# Mutations in a minibinder against a Comamonadaceae helix-turn-helix protein

The target is a helix-turn-helix domain-containing protein from Comamonadaceae.

Target sequence: MTRLKLIRQHLGVTQTVLGQALGCVQGGIAAYESGRDLPRKRAEKLIEFAATKGCRLTFDHVYGDLPLPSYRMEAVVAGVACD

Starting minibinder sequence: SKAARERRLMRMGREDLESAKRAAKLLRQKIKKFKLEKSKKLQKLMKKIDKLIAQIQKLVKKDDPKYIPKIQKLVRQAVQVMSKTVDEIKRLIQ

Co-folded model of the target and the binder:
């Protein structure tokens, strides 16, 4: 559906890049963006991918109409403190 | 509505700006903690982050929805440069 396209555009990535993150080909992303139901396991991978970009999504963002969140850039930088 | 969406996106831009400022501060604290201040690569990356933040701040201050796409593009660039900076710090610590 258009929901996944909104999320992809929010993240600023191509269908090919998103496909690599979700474990499917670009054509599979195109099908999901045209209305094919997104399986829960691919939604989980989407949420993980978005988190690496500082975008904290929930299933309500992926399957619902919750407004997409602002970036949390602190989360991107959090991993360097190792002692 | 269009106006409500534009208000939400401008608020998001302000939130992204403040998040970028906090993240830059954290990066500087980590550079100091690990004694990496003399790294020319980190200096260049942090300078680029500061420049992106300044550009975002300038556009956010204009408070004009026509700049929303540019603000979003600059925010994504800031995230990318911050990620590269984290990678470089990790490389130098090893």

All structures and binding effects described here come from computer modelling and have not been measured.

## Round 1: Glu15 to Gln, Leu27 to Phe

Predicted binding is weaker with these mutations in the binder's first helix, so the starting sequence remains the working design. Glu15 hydrogen-bonds to target Ser70, and Leu27 packs against target Val77. The variant cannot be placed reliably, leaving open whether the lost charge or the bulkier ring is responsible.

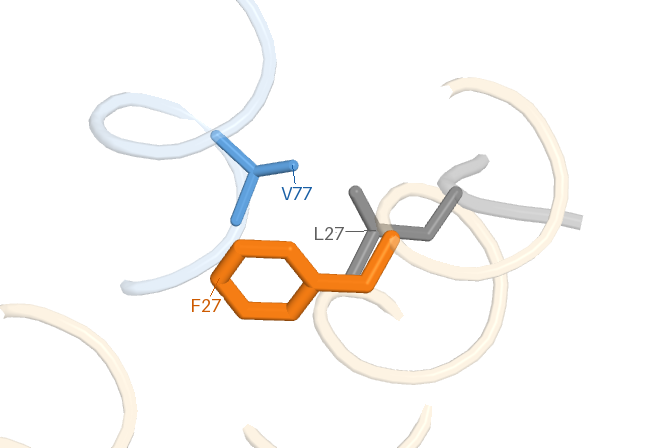
Leu27 to Phe beside target Val77, with the old side chain in gray, the new one in orange and target residues in blue. These views use one predicted model apiece and draw its polar contacts as dashes; the text follows the consensus of the predictions, so the two can differ.

## Round 2: Ala20 to Leu

This first-helix mutation is favored by the calculation and enters the working design. Both side chains contact target Met73, but leucine offers more nonpolar surface, which may help in this setting. Binder Ala23 and Lys30 also gain contacts with target Glu74 and Ala78, respectively, while binder Ile89 leaves target Val80.

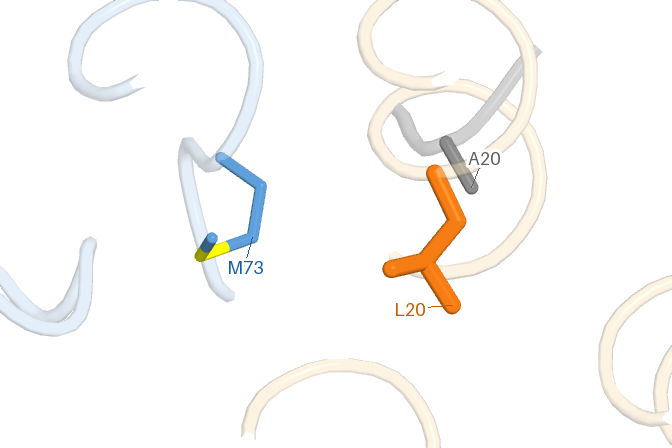
Ala20 to Leu with target Met73.

## Round 3: Ser19 to Asn, Leu27 to Ala

Predicted binding is essentially unchanged, and neither first-helix mutation is kept. Ser19 hydrogen-bonds to target Glu74 and to the backbone of target Tyr71 and Met73. Asparagine retains only the Tyr71 bond and rests against Glu74, while Ala27 nearly loses target Val77. New packing by binder Met82 on target Val77 and binder Val86 on target Val76 may compensate.

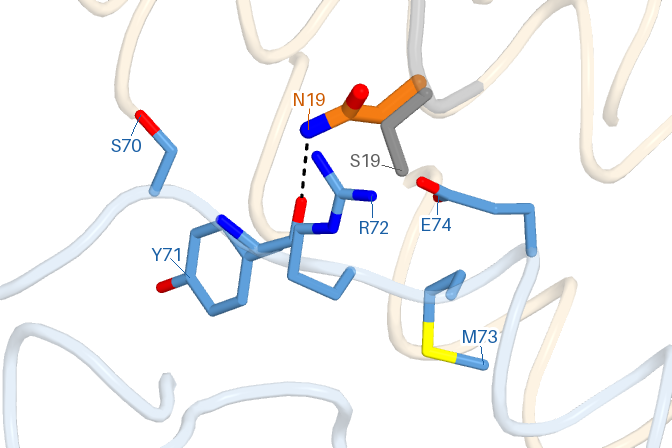
Ser19 to Asn with target residues Ser70 through Glu74.

## Round 4: Arg8 to Leu, Leu20 to Val

This first-helix pair is inferior by the score and is dropped. Leu8 settles against target Pro67, which the arginine only grazes, but the shorter Val20 no longer holds target Met73. The loss may outweigh the gain, although the two effects are not separated.

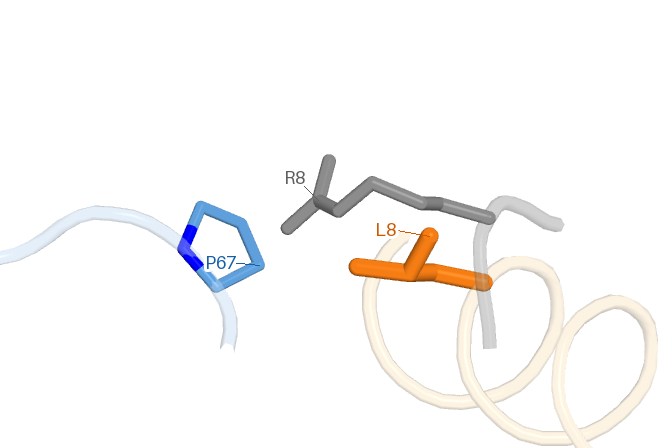
Arg8 to Leu with target Pro67.

## Round 5: Met12 to Gln, Asp16 to Asn, Ser83 to Gln

Predicted binding is improved, and all three mutations are carried forward. In the first helix, Gln12 keeps methionine's contact with target Ser70 and adds a hydrogen bond to the backbone of target Leu68. Asn16 preserves the bond to the target's Tyr71 backbone and also touches Ser70. In the third helix, Gln83 reaches farther than serine, packing against target Lys53 and bonding to its backbone.

Amides can both donate and accept hydrogen bonds, which plausibly suits these exposed stretches of backbone. The gain belongs to the group and comes despite binder Leu20 loosening from target Met73.

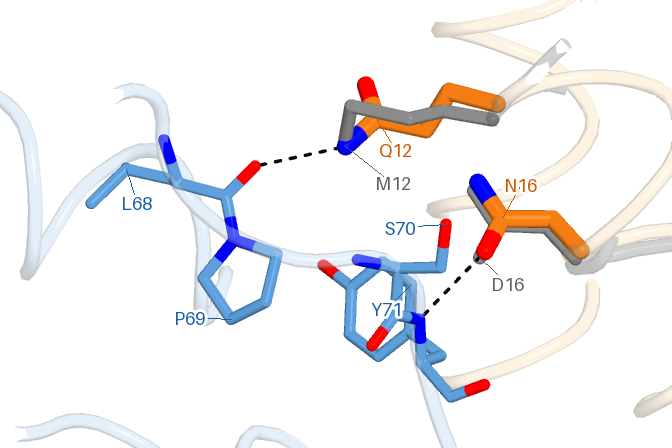
Met12 to Gln and Asp16 to Asn with target Leu68, Pro69, Ser70 and Tyr71.

## Round 6: Gln12 to Phe, Ser19 to Asp, Leu42 to Phe, Val75 to Leu

The calculation strongly disfavors this set, and the working design stands. Phe12 trades the bond to target Leu68 for packing on target His10 and Tyr71. Asp19 bonds to the target backbone from Arg72 to Glu74, but brings a negative charge near Glu74, a likely source of repulsion.

Leu75, in the third helix, largely loses valine's contact with target Tyr71, and position 42, in the second, makes no steady contact either way. Binder Glu15 and Gln83 also lose their bonds to target Ser70 and Lys53.

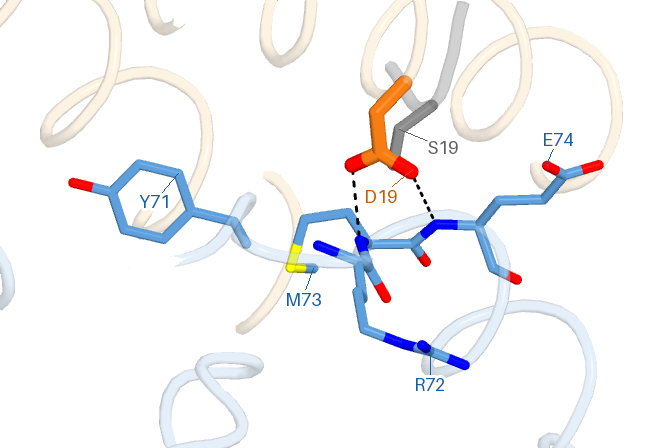
Ser19 to Asp with target Tyr71, Arg72, Met73 and Glu74.

## Round 7: Ala23 to Arg, Lys30 to Val, Lys33 to Ala, Phe34 to Arg

Predicted binding is much weaker, and these first-helix mutations are discarded. In the working design, Ala23 lies against target Met73, and Lys30 packs on target Val77 and Ala78 while bonding to the backbone of Ala78 and Val80. Lys33 forms a salt bridge with target Asp83, and Phe34 touches target Ala81.

The variant has no dependable pose. Arginine may crowd position 23, and valine and alanine cannot reproduce the lysines' polar interactions.

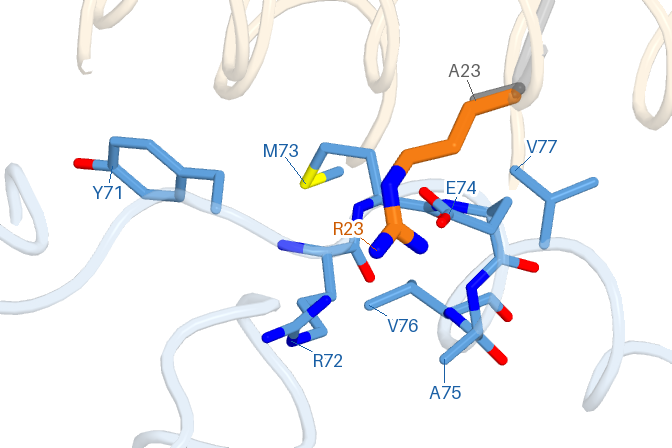
Ala23 to Arg, overlaid on the earlier design's pose, with target residues Tyr71 through Val77.

## Round 8: Ala78 to Leu

On its own, this third-helix mutation is computed to be highly unfavorable and is not adopted. Neither residue contacts the target steadily, yet binder Ser19 loses its bonds to target Met73 and Glu74, and binder Gln12 stops packing on target Ser70. The effect appears indirect, perhaps because the surrounding binder residues leave too little room for leucine.

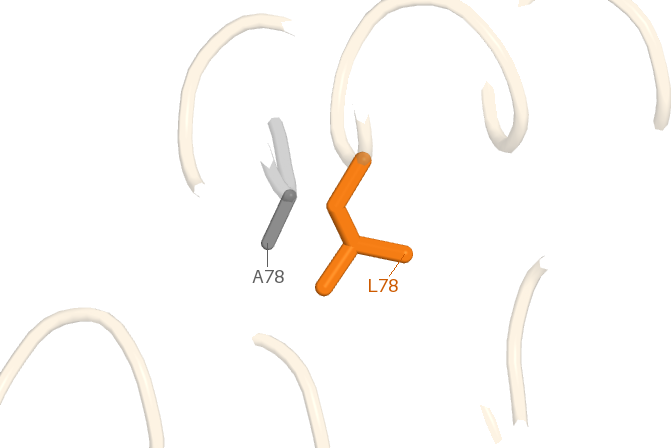
Ala78 to Leu, with no target residue close enough to be drawn.

## Round 9: Leu20 to Ser, Val79 to Phe, Gln83 to Trp, Ile93 to Asn

This combination is far inferior by the score and is set aside. Leu20 and Ile93 only brush target Met73 and Ala81, respectively. In the third helix, Val79 fits against target Tyr71 and Met73, and Gln83 bonds to the target's Lys53 backbone. Large rings may overfill those two sites, but no reliable complex emerges to show it.

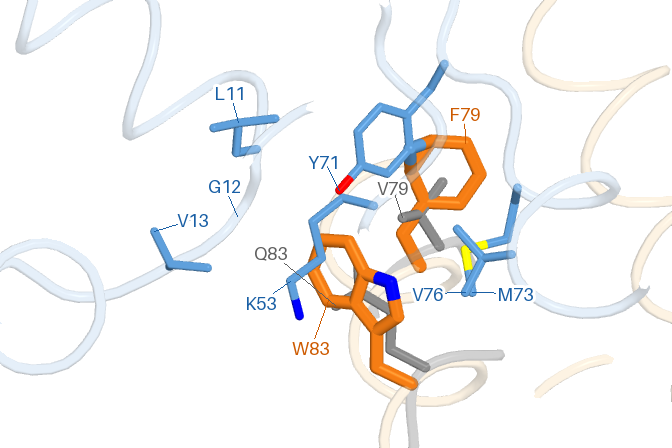
Gln83 to Trp and Val79 to Phe amid target residues including Lys53, Tyr71, Met73 and Val76.

## Round 10: Glu15 to Arg, Val79 to Ser

Predicted binding is sharply reduced, so the working design is retained. Arginine reverses the charge of the residue that bonds to target Ser70, and serine puts a small polar group where valine meets target Tyr71 and Met73. Either could be costly, and the variant's placement is too uncertain to tell which.

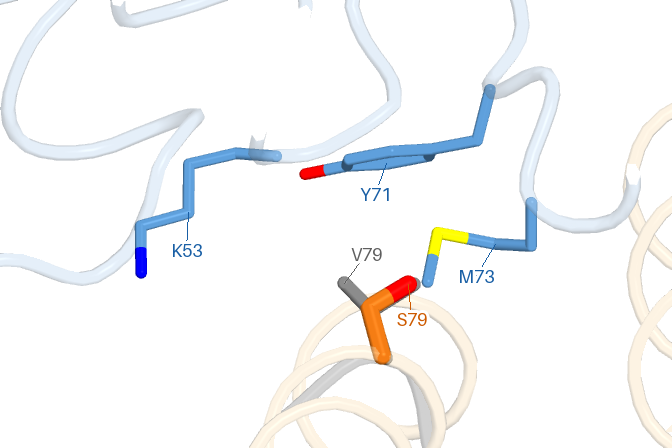
Val79 to Ser, overlaid on the earlier design's pose, with target Lys53, Tyr71 and Met73.

## Round 11: Arg76 to Phe, Gln80 to Asp

Predicted binding is stronger, and both third-helix mutations join the working design. Arg76 only skims target Gln9, His10 and Tyr71, whereas Phe76 packs against target His10, Leu11 and Gly12. A flat ring may suit the surface that glycine leaves open, though its effect is not isolated.

Asp80 gives up glutamine's bond to the target's Gly12 backbone and makes no steady contact. Binder Val79 gains packing on target Lys53, while binder Gln83 loses its bond there.

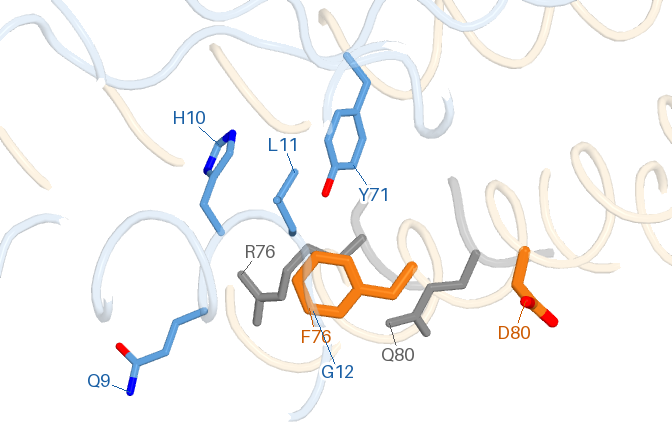
Arg76 to Phe and Gln80 to Asp with target Gln9, His10, Leu11, Gly12 and Tyr71.

## Round 12: Gln12 to Phe, Leu27 to Tyr, Lys30 to Ile, Val79 to Asp

These mutations are heavily disfavored by the calculation, and none is kept. Phe12 and Ile30 lack the groups that bond to the target backbone at Leu68, Ala78 and Val80, and Tyr27 adds bulk beside target Val77. Asp79 would place a charge against target Tyr71 and Met73, albeit near Lys53. With no trustworthy pose, these remain possible causes only.

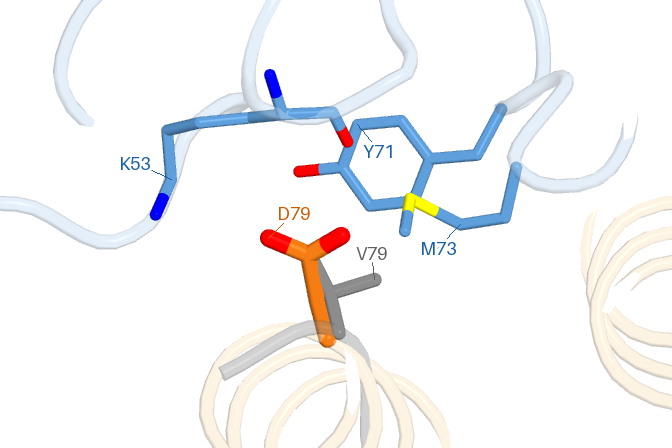
Val79 to Asp, overlaid on the earlier design's pose, with target Lys53, Tyr71 and Met73.

## Round 13: Ala78 to Leu, Met82 to Ile

Predicted binding is greatly reduced, and this third-helix pair is not carried forward. In the working design, Ala78 makes no steady target contact and Met82 packs on target Met73. The variant cannot be docked with confidence, but the result fits the earlier suggestion that leucine lacks room among its present neighbors.

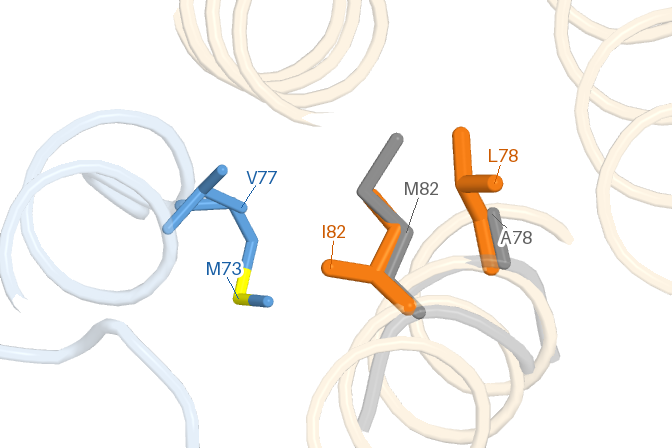
Met82 to Ile and Ala78 to Leu, overlaid on the earlier design's pose, with target Met73 and Val77.

## Round 14: Gln12 to Arg, Leu26 to Met, Lys30 to Asn

This first-helix set is computed to be unfavorable, leaving the working design as it is. Arg12 exchanges the bond to target Leu68 for one to target His10. Met26 keeps leucine's contacts with target Glu74 and Val77 and adds Ala78.

The shorter Asn30 loses lysine's backbone bonds and hardly reaches target Val77 and Val80. Binder Arg22, Ala23 and Phe34 also lose packing contacts, suggesting a looser fit along the helix.

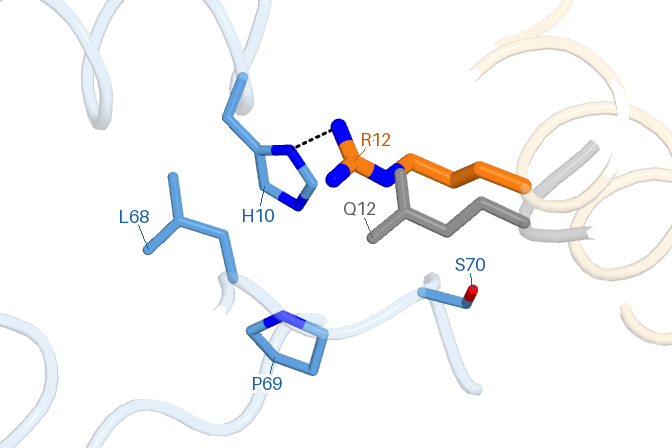
Gln12 to Arg with target His10, Leu68, Pro69 and Ser70.

## Round 15: Arg5 to Glu, Leu20 to Gly, Ala78 to Leu, Met82 to Ile

This variant is superior by the score and becomes the working design. Gly20 scarcely touches target Met73, but Leu78 now packs against it, as does Ile82. Position 5, early in the first helix, has no steady target contact before or after. Binder Val86 gains target Val76, while binder Lys30 releases target Ala78.

Only the mutations at positions 5 and 20 distinguish this variant from that of round 13. A plausible reading is that removing Leu20 makes room for Leu78 to cover Met73 from the third helix, although a contribution from Glu5 cannot be excluded.

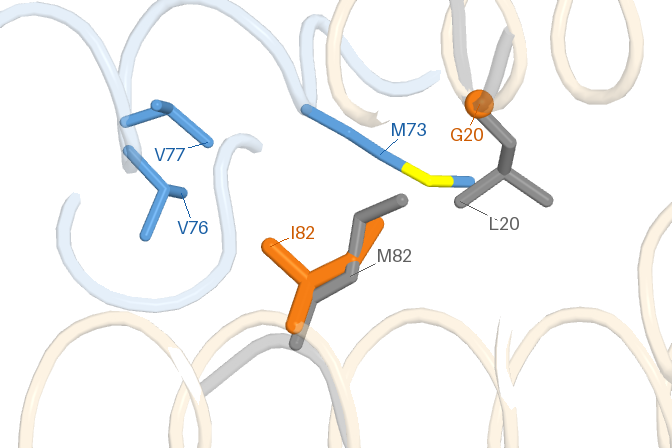
Met82 to Ile and Leu20 to Gly with target Met73, Val76 and Val77.

## Round 16: Ile82 to Arg, Gln83 to Asn

Predicted binding is far weaker, and both third-helix mutations are dropped. Arg82 bonds to the backbone of target Lys53 and Met73 and lies against target Val76 and Val77, but isoleucine's packing on Met73 is lost. Asn83 keeps glutamine's bond to the target's Thr52 backbone while losing its packing on Lys53. The new bonds may not repay the cost of a charge in such a nonpolar site.

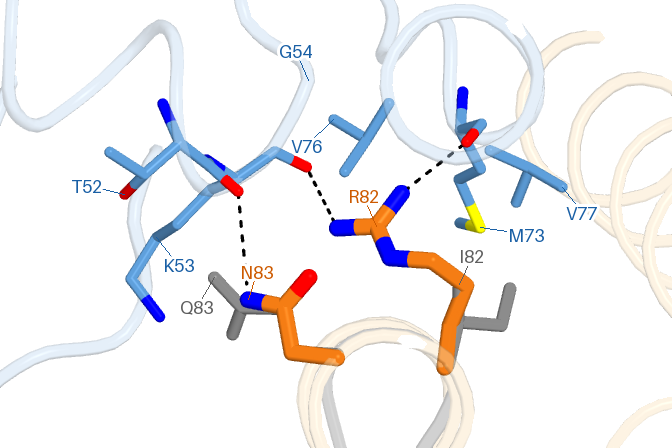
Ile82 to Arg and Gln83 to Asn with target Thr52, Lys53, Gly54, Met73, Val76 and Val77.

## Round 17: Ser19 to Arg, Val86 to Trp

The pair is computed to be very unfavorable and is not kept. Ser19 bonds closely to target Tyr71, Met73 and Glu74, and Val86, in the third helix, nestles against target Val76, Val77 and Val80. Both replacements are much larger and may not fit, though the model offers no reliable pose to confirm this.

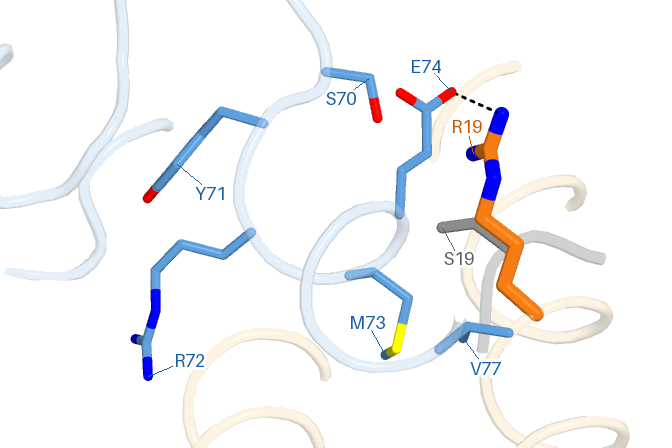
Ser19 to Arg with target residues Ser70 through Glu74 and Val77.

## The final design

The best design comes from round 15. Its predicted binding is far stronger than that of the start, and its interface is modelled with confidence. It carries Arg5 to Glu, Met12 to Gln, Asp16 to Asn, Ala20 to Gly, Arg76 to Phe, Ala78 to Leu, Gln80 to Asp, Met82 to Ile and Ser83 to Gln.

Final sequence: SKAAEERRLMRQGRENLESGKRAAKLLRQKIKKFKLEKSKKLQKLMKKIDKLIAQIQKLVKKDDPKYIPKIQKLVFQLVDVIQKTVDEIKRLIQ

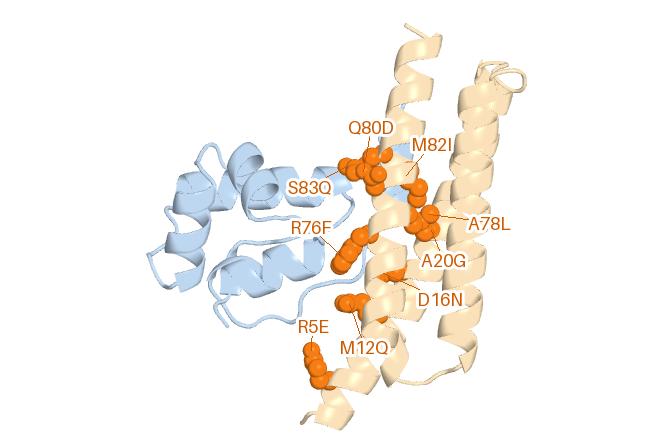
The final complex, with the target in pale blue, the binder in pale orange and side chains that differ from the start as orange spheres.

## What the predictions favor for this target

The predictions favor a nonpolar surface around target Met73, supplied by binder Ala23, Leu78, Val79 and Ile82. Binder Leu26, Leu27 and Val86 extend it over the target's Val76 to Val80 stretch, and an aromatic ring at binder position 76 covers target His10 to Gly12.

Polar side chains are preferred along the exposed target backbone: binder Gln12 at Leu68, Asn16 at Tyr71, a small Ser19 at Tyr71 and Met73, a long Lys30 at Val80, and Gln83 at Thr52. Binder Glu15 bonds to target Ser70, and binder Arg22 pairs with target Glu74.

The calculations argue against leucine at both binder positions 20 and 78. They also disfavor variants with charges at 19, 23, 79 or 82, large rings at 12, 27, 79, 83 or 86, or a replacement for Glu15 or Lys30. These last cautions come from combined mutations, so the cost of each one alone remains uncertain.